# Fitting a minibinder to a ClbS/DfsB family four-helix bundle

How do you grip a surface that is oily and charged at once? The target here, a ClbS/DfsB family four-helix bundle protein from Gulbenkiania, presents tryptophans, tyrosines and leucines alongside arginines and histidines. A binder has to cover the nonpolar faces while giving nearby polar groups partners to replace the water they lose.

The target sequence is: MAIPDVRRSLLAAMQTNYLHLTHQLKSVPAERARSACVAGHMQGSLISAADLVAYLIGWGQLVLKWEAAWQTGEAVDFPETGYRWNNLGALARKFYRDGEGLPWPALLERLAETHAALVTLVERHDDRTLYGAPWYGKHTLGRMVQLNTAAPYANARARLRKAFGPAVARTSGTVQP

The starting design, a 78-residue minibinder, is: SLEARLEYLISKVKELIRTSKDPFDRSLYKAAYRRLKELLREARASGSSSDSDDVDTSGFTQDQGYGYEILQQYLAQQ

In silico complex, binder last:
């Protein structure tokens, strides 16, 4: 997938990669959603599909939080209030904990809601505000969105495919784009 | 030069890998390290004479991007 550098391409990448991810997520039976069988970030470690989805939700929600604070002129606590860039492992574990109380269908619904909110965020901007200037450090806003949506959706799909096999046709629930 | 900048960044991210106490954080540094090594190989193979030593991060994965962000903040504190 080409790296987006305009709004239209960013939206296309987000939608395409989200769709592919949701098709792959259908290969995860609800009773296996919390099985530690998906490759984690640490070499040789395993996490669950639920942990992986909670991780995606966590970063997606942070992008929404950052942009909301920025819109009002408030200081943005990167990466998150109470966390620094040098303790992202703690942040990842917080994201996993945030998802622990949710059944698999509820996690999938929150992922869909988070994705839809991020699409709406991008649609409120244009090429200039997404890509015309740095937004955080050297990163444009469009780049920060892509790093936390399209890129990790593709990575998550690959990890899930390795753990659960290729996406196969099944009786499925409805997943929003 | 881009090659010299990449060699410097690689040496510094190796310091982060060696000194990090959290295996998750270390995995992000390792992701950045591997990507920087790939970019170095590409720069050497192309014989690049680019006037800029800016690293192109547009193709980075999330892990590579955040590992690189930590590296940048580490360098800013030195």
């Amino acid at each position: 997938m080409a790296i987006p550098d305009v709004r239209r391409s960013l939206l296309a990448a987000m939608q395409t990669n989200y769709l592919h991810l949701t098709h792959q997520l259908k290969s995860v039976p609800a009773e296996r959603a919390r099985s530690a069988c998906v490759a984690g970030h640490m070499q040789g470690s395993l996490i669950s599909a639920a942990d992986l989805v909670a991780y995606l939700i966590g970063w997606g929600q942070l992008v929404l939080k950052w942009e909301a604070a920025w819109q009002t002129g408030e200081a943005v606590d990167f990466p998150e209030t109470g966390y620094r860039w040098n303790n992202l492992g703690a942040l990842a574990r917080k994201f996993y904990r945030d998802g622990e109380g949710l059944p698999w269908p509820a996690l999938l619904e929150r992922l869909a809601e988070t994705h839809a909110a991020l699409v709406t965020l991008v649609e409120r901007h244009d090429d200039r505000t997404l890509y015309g200037a740095p937004w955080y450090g050297k990163h444009t806003l469009g780049r920060m969105v892509q790093l936390n949506t399209a890129a990790p959706y593709a990575n998550a799909r690959a990890r899930l495919r390795k753990a659960f096999g290729p996406a196969v046709a099944r009786t499925s629930g409805t997943v929003q784009p | 030069s881009l090659e010299a900048r990449l060699e410097y960044l690689i040496s510094k991210v190796k310091e982060l890998i060696r000194t990090s106490k959290d295996p998750f954080d270390r995995s992000l540094y390792k992701a950045a390290y591997r990507r920087l090594k790939e970019l170095l190989r590409e720069a050497r193979a192309s014989g690049s004479s680019s006037d800029s030593d800016d690293v192109d991060t547009s193709g980075f994965t999330q892990d590579q991007g955040y590992g690189y962000e930590i590296l940048q903040q580490y360098l800013a504190q030195q």

The binder meets the site with its second helix, its third helix and stretches of loop. Each round makes an edit to the best design so far and compares the two. All structures and binding effects here come from computation, with nothing measured.

## Helix 3 and the surface around target Trp85

The predicted consequence of Gly65Trp is stronger binding. Glycine at this helix 3 position has no steady contact with the target, whereas tryptophan lies against the target's Trp85, Tyr136, His139, Met144 and Leu147. Covering this largely aromatic and nonpolar patch probably outweighs the packing lost elsewhere, between binder Asp25 and target Asn87 and between binder Tyr66 and target Asn148. Trp65 is carried forward.

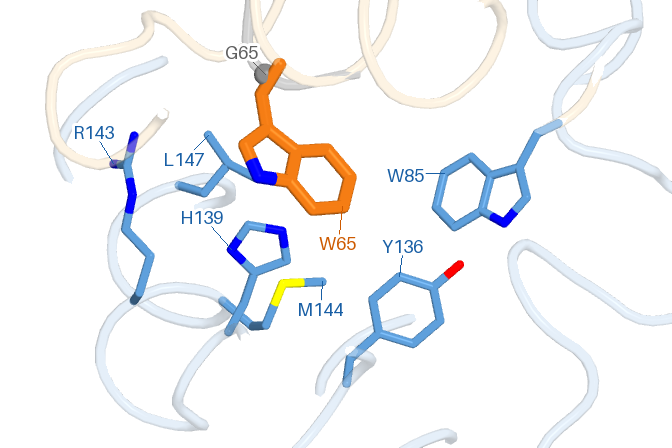
Gly65Trp among target Trp85, Tyr136, His139, Arg143, Met144 and Leu147, with the old residue in gray, the new side chain in orange and target residues in blue. Dashes in these pictures mark polar contacts in a single prediction; the discussion ignores those that don't recur across predictions.

## Helix 2, the connecting loop and the binder's tail

With Ser27Asp installed, the binder is predicted to be far inferior. The helix 2 serine rests against target His41. Aspartate shifts to target Met42 and hydrogen bonds to the backbone of target Gln43. That bond may be poor compensation for leaving His41 and bringing a charge to the interface. Ser27 stays.

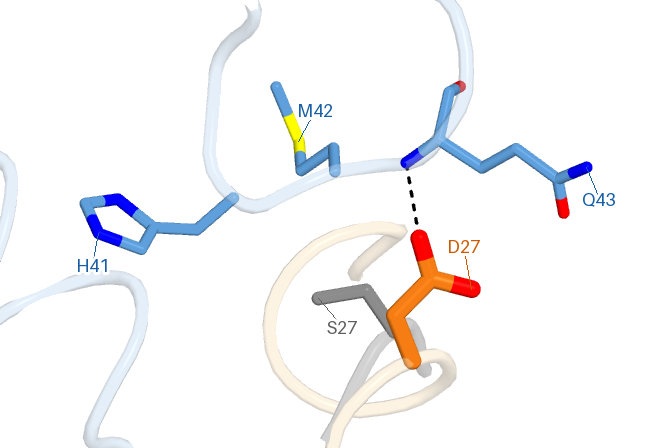
Ser27Asp beside target His41, Met42 and Gln43.

The modelled effect of Val55Tyr on binding is strongly negative. This loop valine only grazes target Lys138, and tyrosine finds no lasting partner, while binder Gln62 loses touch with target Leu147. Those small changes hardly explain so large a drop, though the ring might disturb the loop's shape. Val55 remains.

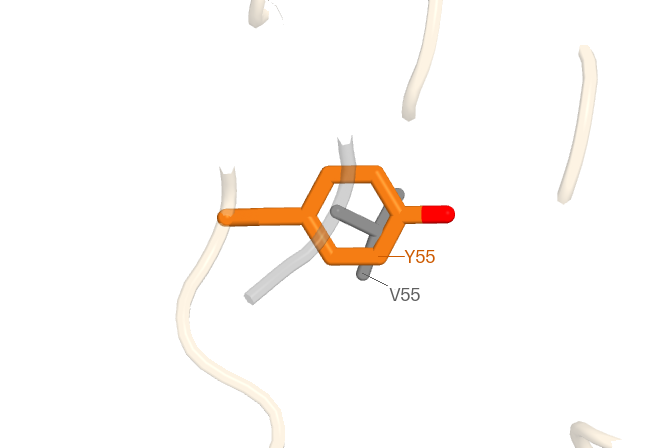
Val55Tyr, with no target residue close enough to be drawn.

Here is the prediction for Gln77Arg: binding is essentially flat. Near the end of helix 3, glutamine makes no steady target contact, and arginine merely brushes target Asn86. Both probably spend most of their time in water, so the design keeps Gln77.

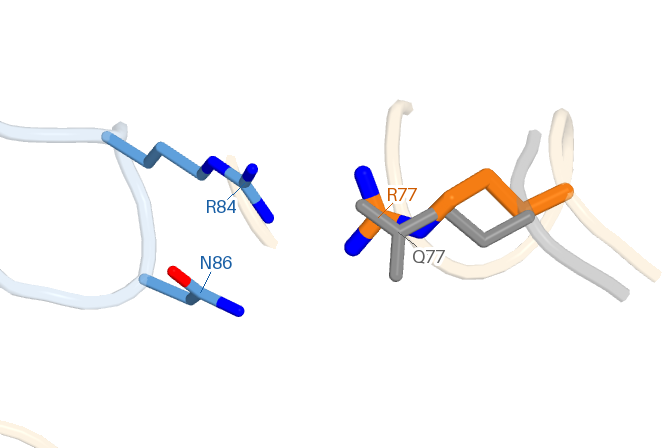
Gln77Arg near target Arg84 and Asn86.

## Polar contacts at target Tyr136, Arg93 and the Leu88 backbone

The computed consequence of Glu69Met is weaker binding. Glutamate on helix 3 lies against target Trp85 and Tyr136 and also hydrogen bonds to Tyr136. Methionine preserves the packing but gives up the bond, which suggests that this spot wants a polar tip as well as a carbon stem. Glu69 is retained.

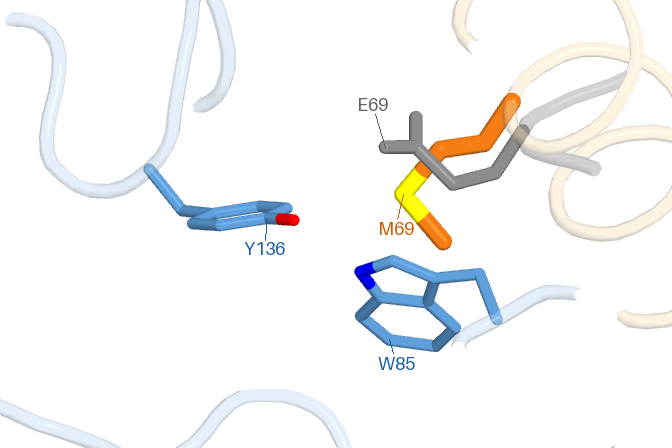
Glu69Met against target Trp85 and Tyr136.

With Asp22Met in place, the model expects a much poorer binder. Aspartate, in the loop just before helix 2, forms a salt bridge with target Arg93. Neutral methionine settles against target Asn87 instead.

Other contacts shift too. Binder Asp25 gains packing and a hydrogen bond to the backbone at target Asn87, and binder Ser27 reaches target Met42. Meanwhile, binder Ser58, Gln62 and Asp63 let go of target Arg143, Leu147 and His41, respectively. The salt bridge may help position the whole binder, and Asp22 stays.

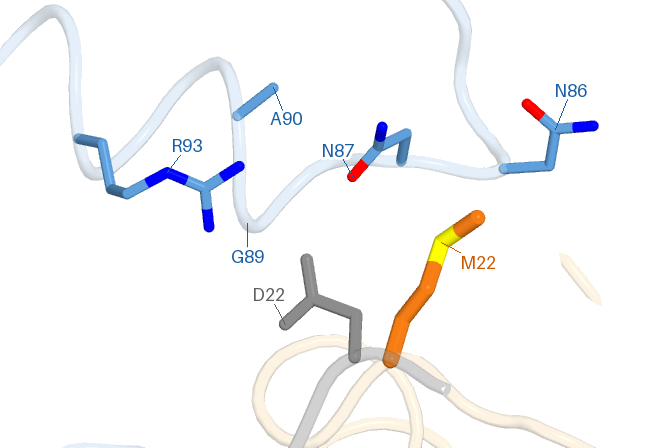
Asp22Met near target Asn86, Asn87, Gly89, Ala90 and Arg93.

The predicted effect of Asp25Ser on binding is negative. This helix 2 aspartate hydrogen bonds to the backbone of target Leu88 and Gly89, and a carboxylate is well suited to accepting bonds from neighboring backbone NH groups. Serine bonds to the backbone of target Asn86 and Leu88, leaving Gly89 to binder Asp22. Binder Gln62 again loses target Leu147, and binder Asp63 loses its bond to target His41. The rearranged network is apparently a poorer fit, so Asp25 is kept.

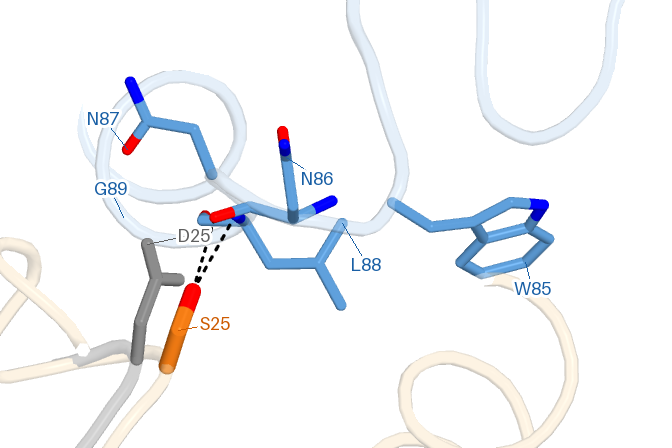
Asp25Ser alongside target Trp85, Asn86, Asn87, Leu88 and Gly89.

## Helix 3 by target Leu88 and the loop by target Arg143

Here is the computed call for Tyr66Asn: binding is up. The helix 3 tyrosine touches target Trp59, Trp85 and Leu88 and hydrogen bonds to target Asn148. Asparagine keeps only Leu88, while binder Asp25 recovers its packing against target Asn87.

The lost contacts alone would suggest the opposite result. One possibility is that, with Trp65 next door, a smaller residue eases crowding and lets the binder settle. Asn66 joins Trp65 in the best design so far.

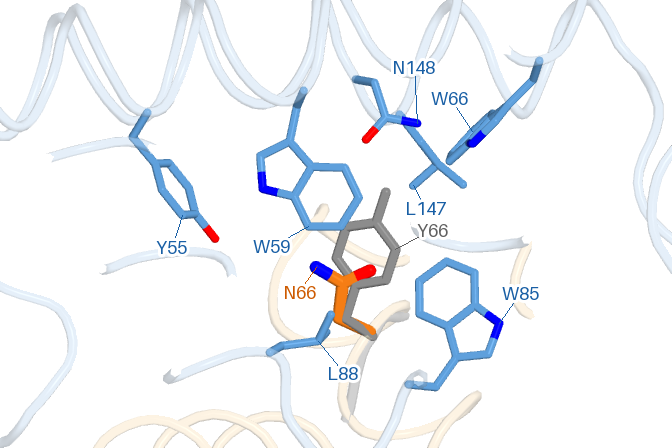
Binder Tyr66Asn among target Tyr55, Trp59, Trp66, Trp85, Leu88, Leu147 and Asn148.

The expected consequence of Phe60Tyr is greatly weakened binding. Either residue at this loop position hydrogen bonds through its backbone to target Arg143, and the only loss is binder Ser27's contact with target His41. The contacts leave the size of the penalty unexplained. Perhaps the added hydroxyl sits badly within the binder itself. Phe60 stays.

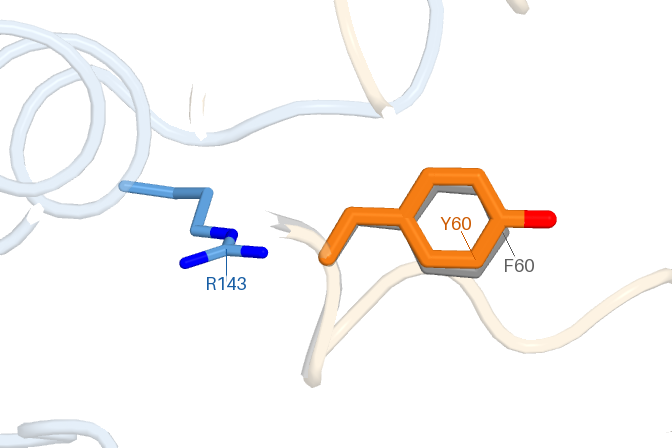
Phe60Tyr next to target Arg143.

## The patches at target Tyr136 and Arg93

With Glu69Tyr installed, the binder is predicted to be much worse. Glutamate's packing on target Trp85 and Tyr136 and its bond to Tyr136 give way to a complex that cannot be modelled with confidence. Tyrosine can hydrogen bond too, but its bulky, rigid ring may be unable to reproduce glutamate's geometry. The edit is dropped.

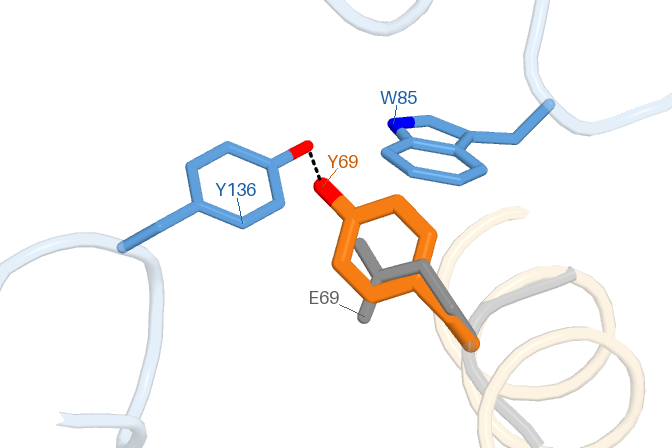
Glu69Tyr with target Trp85 and Tyr136.

The computed effect of Phe24Gln on binding is sharply negative. Phenylalanine on helix 2 nestles among target His41, Tyr55, Leu88, Gly89 and Ala92. With glutamine there, no reliable binding arrangement emerges. A flexible, polar amide is probably a poor substitute for a broad ring in this largely nonpolar pocket, and Phe24 remains.

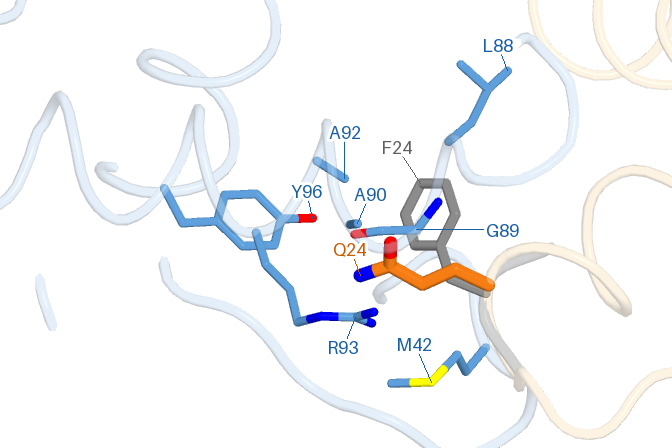
Phe24Gln laid onto the earlier design's pose, near target Met42, Leu88, Gly89, Ala90, Ala92, Arg93 and Tyr96.

Here is the forecast for Asp22Asn: binding is far down. Asparagine has nearly the shape of aspartate but lacks the charge for a salt bridge with target Arg93, and the binder's placement becomes uncertain. Taken with the methionine result, this points to the negative charge as what matters here. Asp22 is retained.

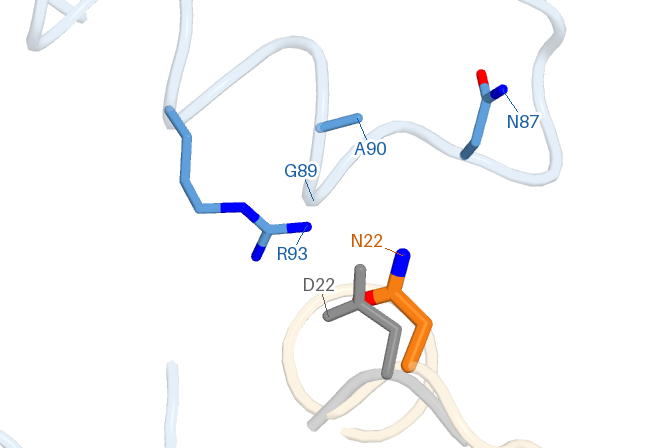
Asp22Asn overlaid on the earlier design's pose, near target Asn87, Gly89, Ala90 and Arg93.

## Where the loop meets helix 3

The predicted consequence of Gln62His is much weaker binding. Glutamine, early in helix 3, packs against target Trp59 and Pro152 and hydrogen bonds to target Asn148. Histidine keeps Trp59 and the bond but trades Pro152 for target Tyr55. The hydrogen bond alone seems insufficient, and a slim, flexible chain may fit this space better than a ring. Gln62 stays.

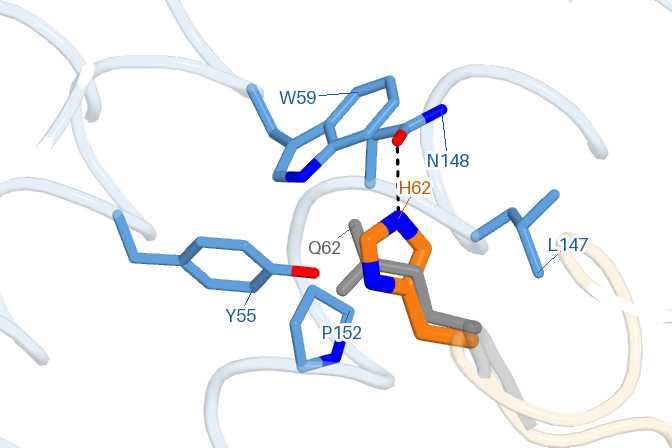
Gln62His among target Tyr55, Trp59, Leu147, Asn148 and Pro152.

With Gly59Ala in the loop, the binder is expected to be roughly equivalent. Glycine and alanine both just skim target Ile3 and Arg143. There seems to be room for a methyl group but little for it to do, so the binder keeps Gly59.

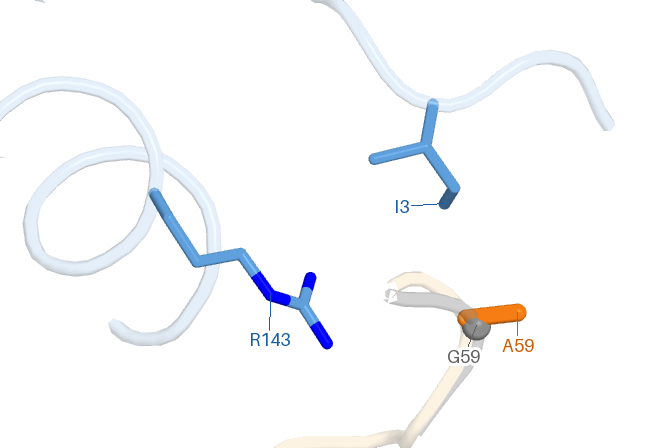
Binder Gly59Ala near target Ile3 and Arg143.

The modelled effect of Asp63Leu on binding is heavily negative. This helix 3 aspartate hydrogen bonds to target His41 and forms a salt bridge with target Arg159. Leucine can do neither, and the variant has no dependable docked structure. It would presumably crowd those polar groups without offering them a partner. Asp63 is kept.

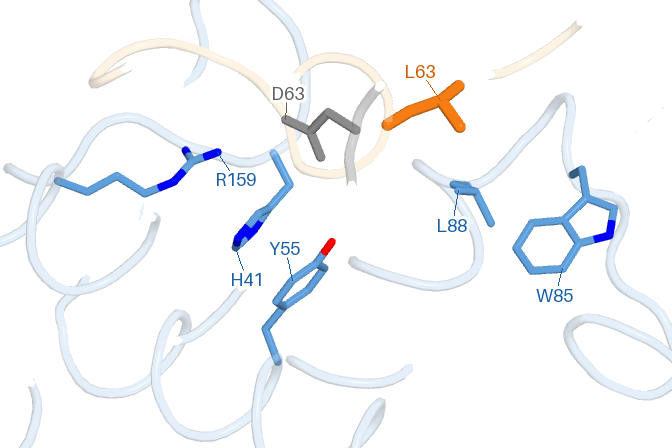
Asp63Leu among target His41, Tyr55, Trp85, Leu88 and Arg159.

## The surfaces around target Leu88 and Trp85

Here is the prediction for Phe24Ile: binding is down. Isoleucine keeps target His41 and Gly89 and adds Met42, but loses phenylalanine's contacts with target Tyr55, Leu88 and Ala92. Binder Ser27 and Lys30 gain hydrogen bonds to target Gln43, while binder Ser27 and Asp63 both lose target His41. The shorter, branched side chain appears to leave the pocket underfilled, and it is not adopted.

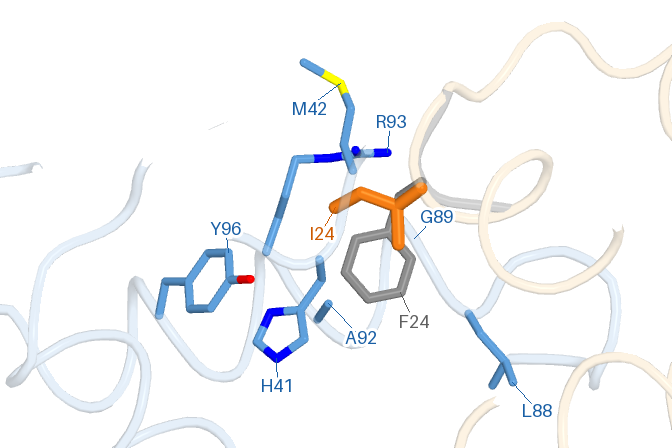
Phe24Ile near target His41, Met42, Leu88, Gly89, Ala92, Arg93 and Tyr96.

The computed consequence of Glu69Ala is severely weakened binding. Alanine has neither glutamate's reach across target Trp85 and Tyr136 nor its hydrogen-bonding tip, and the model finds no convincing way to seat the binder. Methionine, which kept the packing, cost less, albeit in an earlier design. Both packing and bonding therefore seem to contribute, and Glu69 stays.

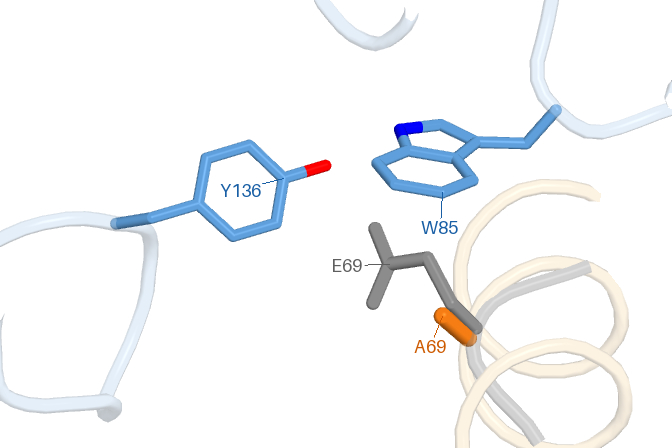
Glu69Ala placed on the earlier design's pose, beside target Trp85 and Tyr136.

With Phe24Leu installed, the binder is predicted to be far inferior. Like isoleucine, leucine touches target His41, Met42 and Gly89 and misses Tyr55, Leu88 and Ala92. Binder Ser27 and Asp63 again lose target His41. The bonds to target Gln43 do not appear this time, which may explain the steeper fall. Being nonpolar is apparently not enough here, and Phe24 remains.

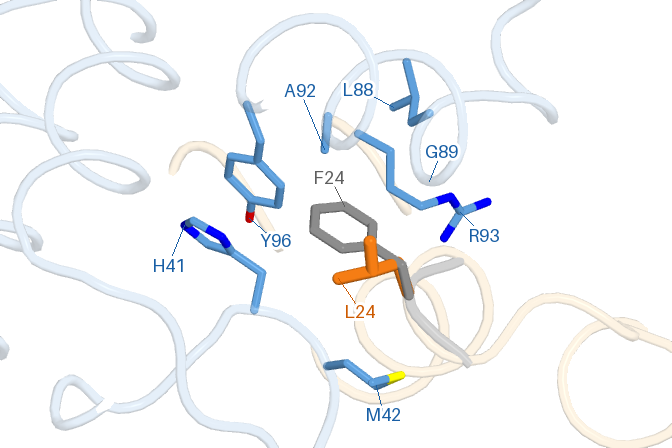
Phe24Leu near target His41, Met42, Leu88, Gly89, Ala92, Arg93 and Tyr96.

## What this target wants from a binder

The best design overall carries Gly65Trp + Tyr66Asn. It is predicted to bind far better than the starting design, and its interface is modelled with confidence.

Its sequence is: SLEARLEYLISKVKELIRTSKDPFDRSLYKAAYRRLKELLREARASGSSSDSDDVDTSGFTQDQWNGYEILQQYLAQQ

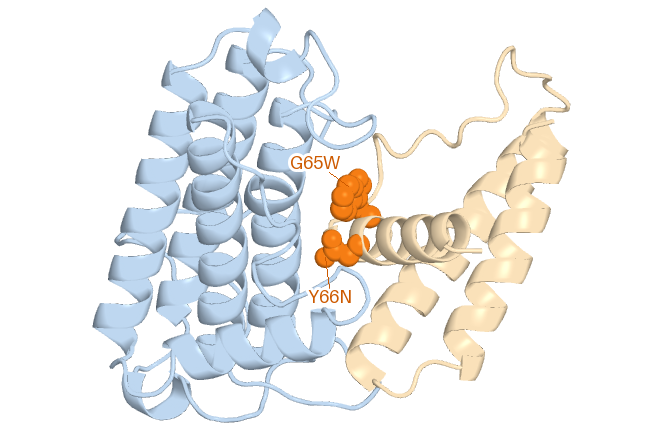
The whole final complex, with the target in pale blue, the binder in pale orange and the side chains that differ from the start as orange spheres.

The predictions favor aromatic anchors on both contacting helices: binder Phe24 in the pocket by target Tyr55, Leu88 and Ala92, and binder Trp65 on the patch around target Trp85, Tyr136 and Met144. Beside Trp65, they prefer a small asparagine to tyrosine at position 66.

Around those anchors, they favor carboxylates with specific partners. Binder Asp22 pairs with target Arg93, Asp25 with the backbone of target Leu88 and Gly89, Asp63 with target His41 and Arg159, and Glu69 with target Tyr136. Binder Gln62 supplies a flexible amide for target Asn148, and the small, neutral Ser27 suits target His41.

The changes to avoid, by these predictions, are neutralizing those carboxylates, replacing the ring of Phe24, putting aspartate at binder position 27 or histidine at 62, and placing tyrosine at loop positions 55 or 60. Binder positions 59 and 77 tolerate the edits tried but gain nothing from them. Overall, the models favor side chains that match the shape and polarity of their patch, even when an alternative would touch more of the target.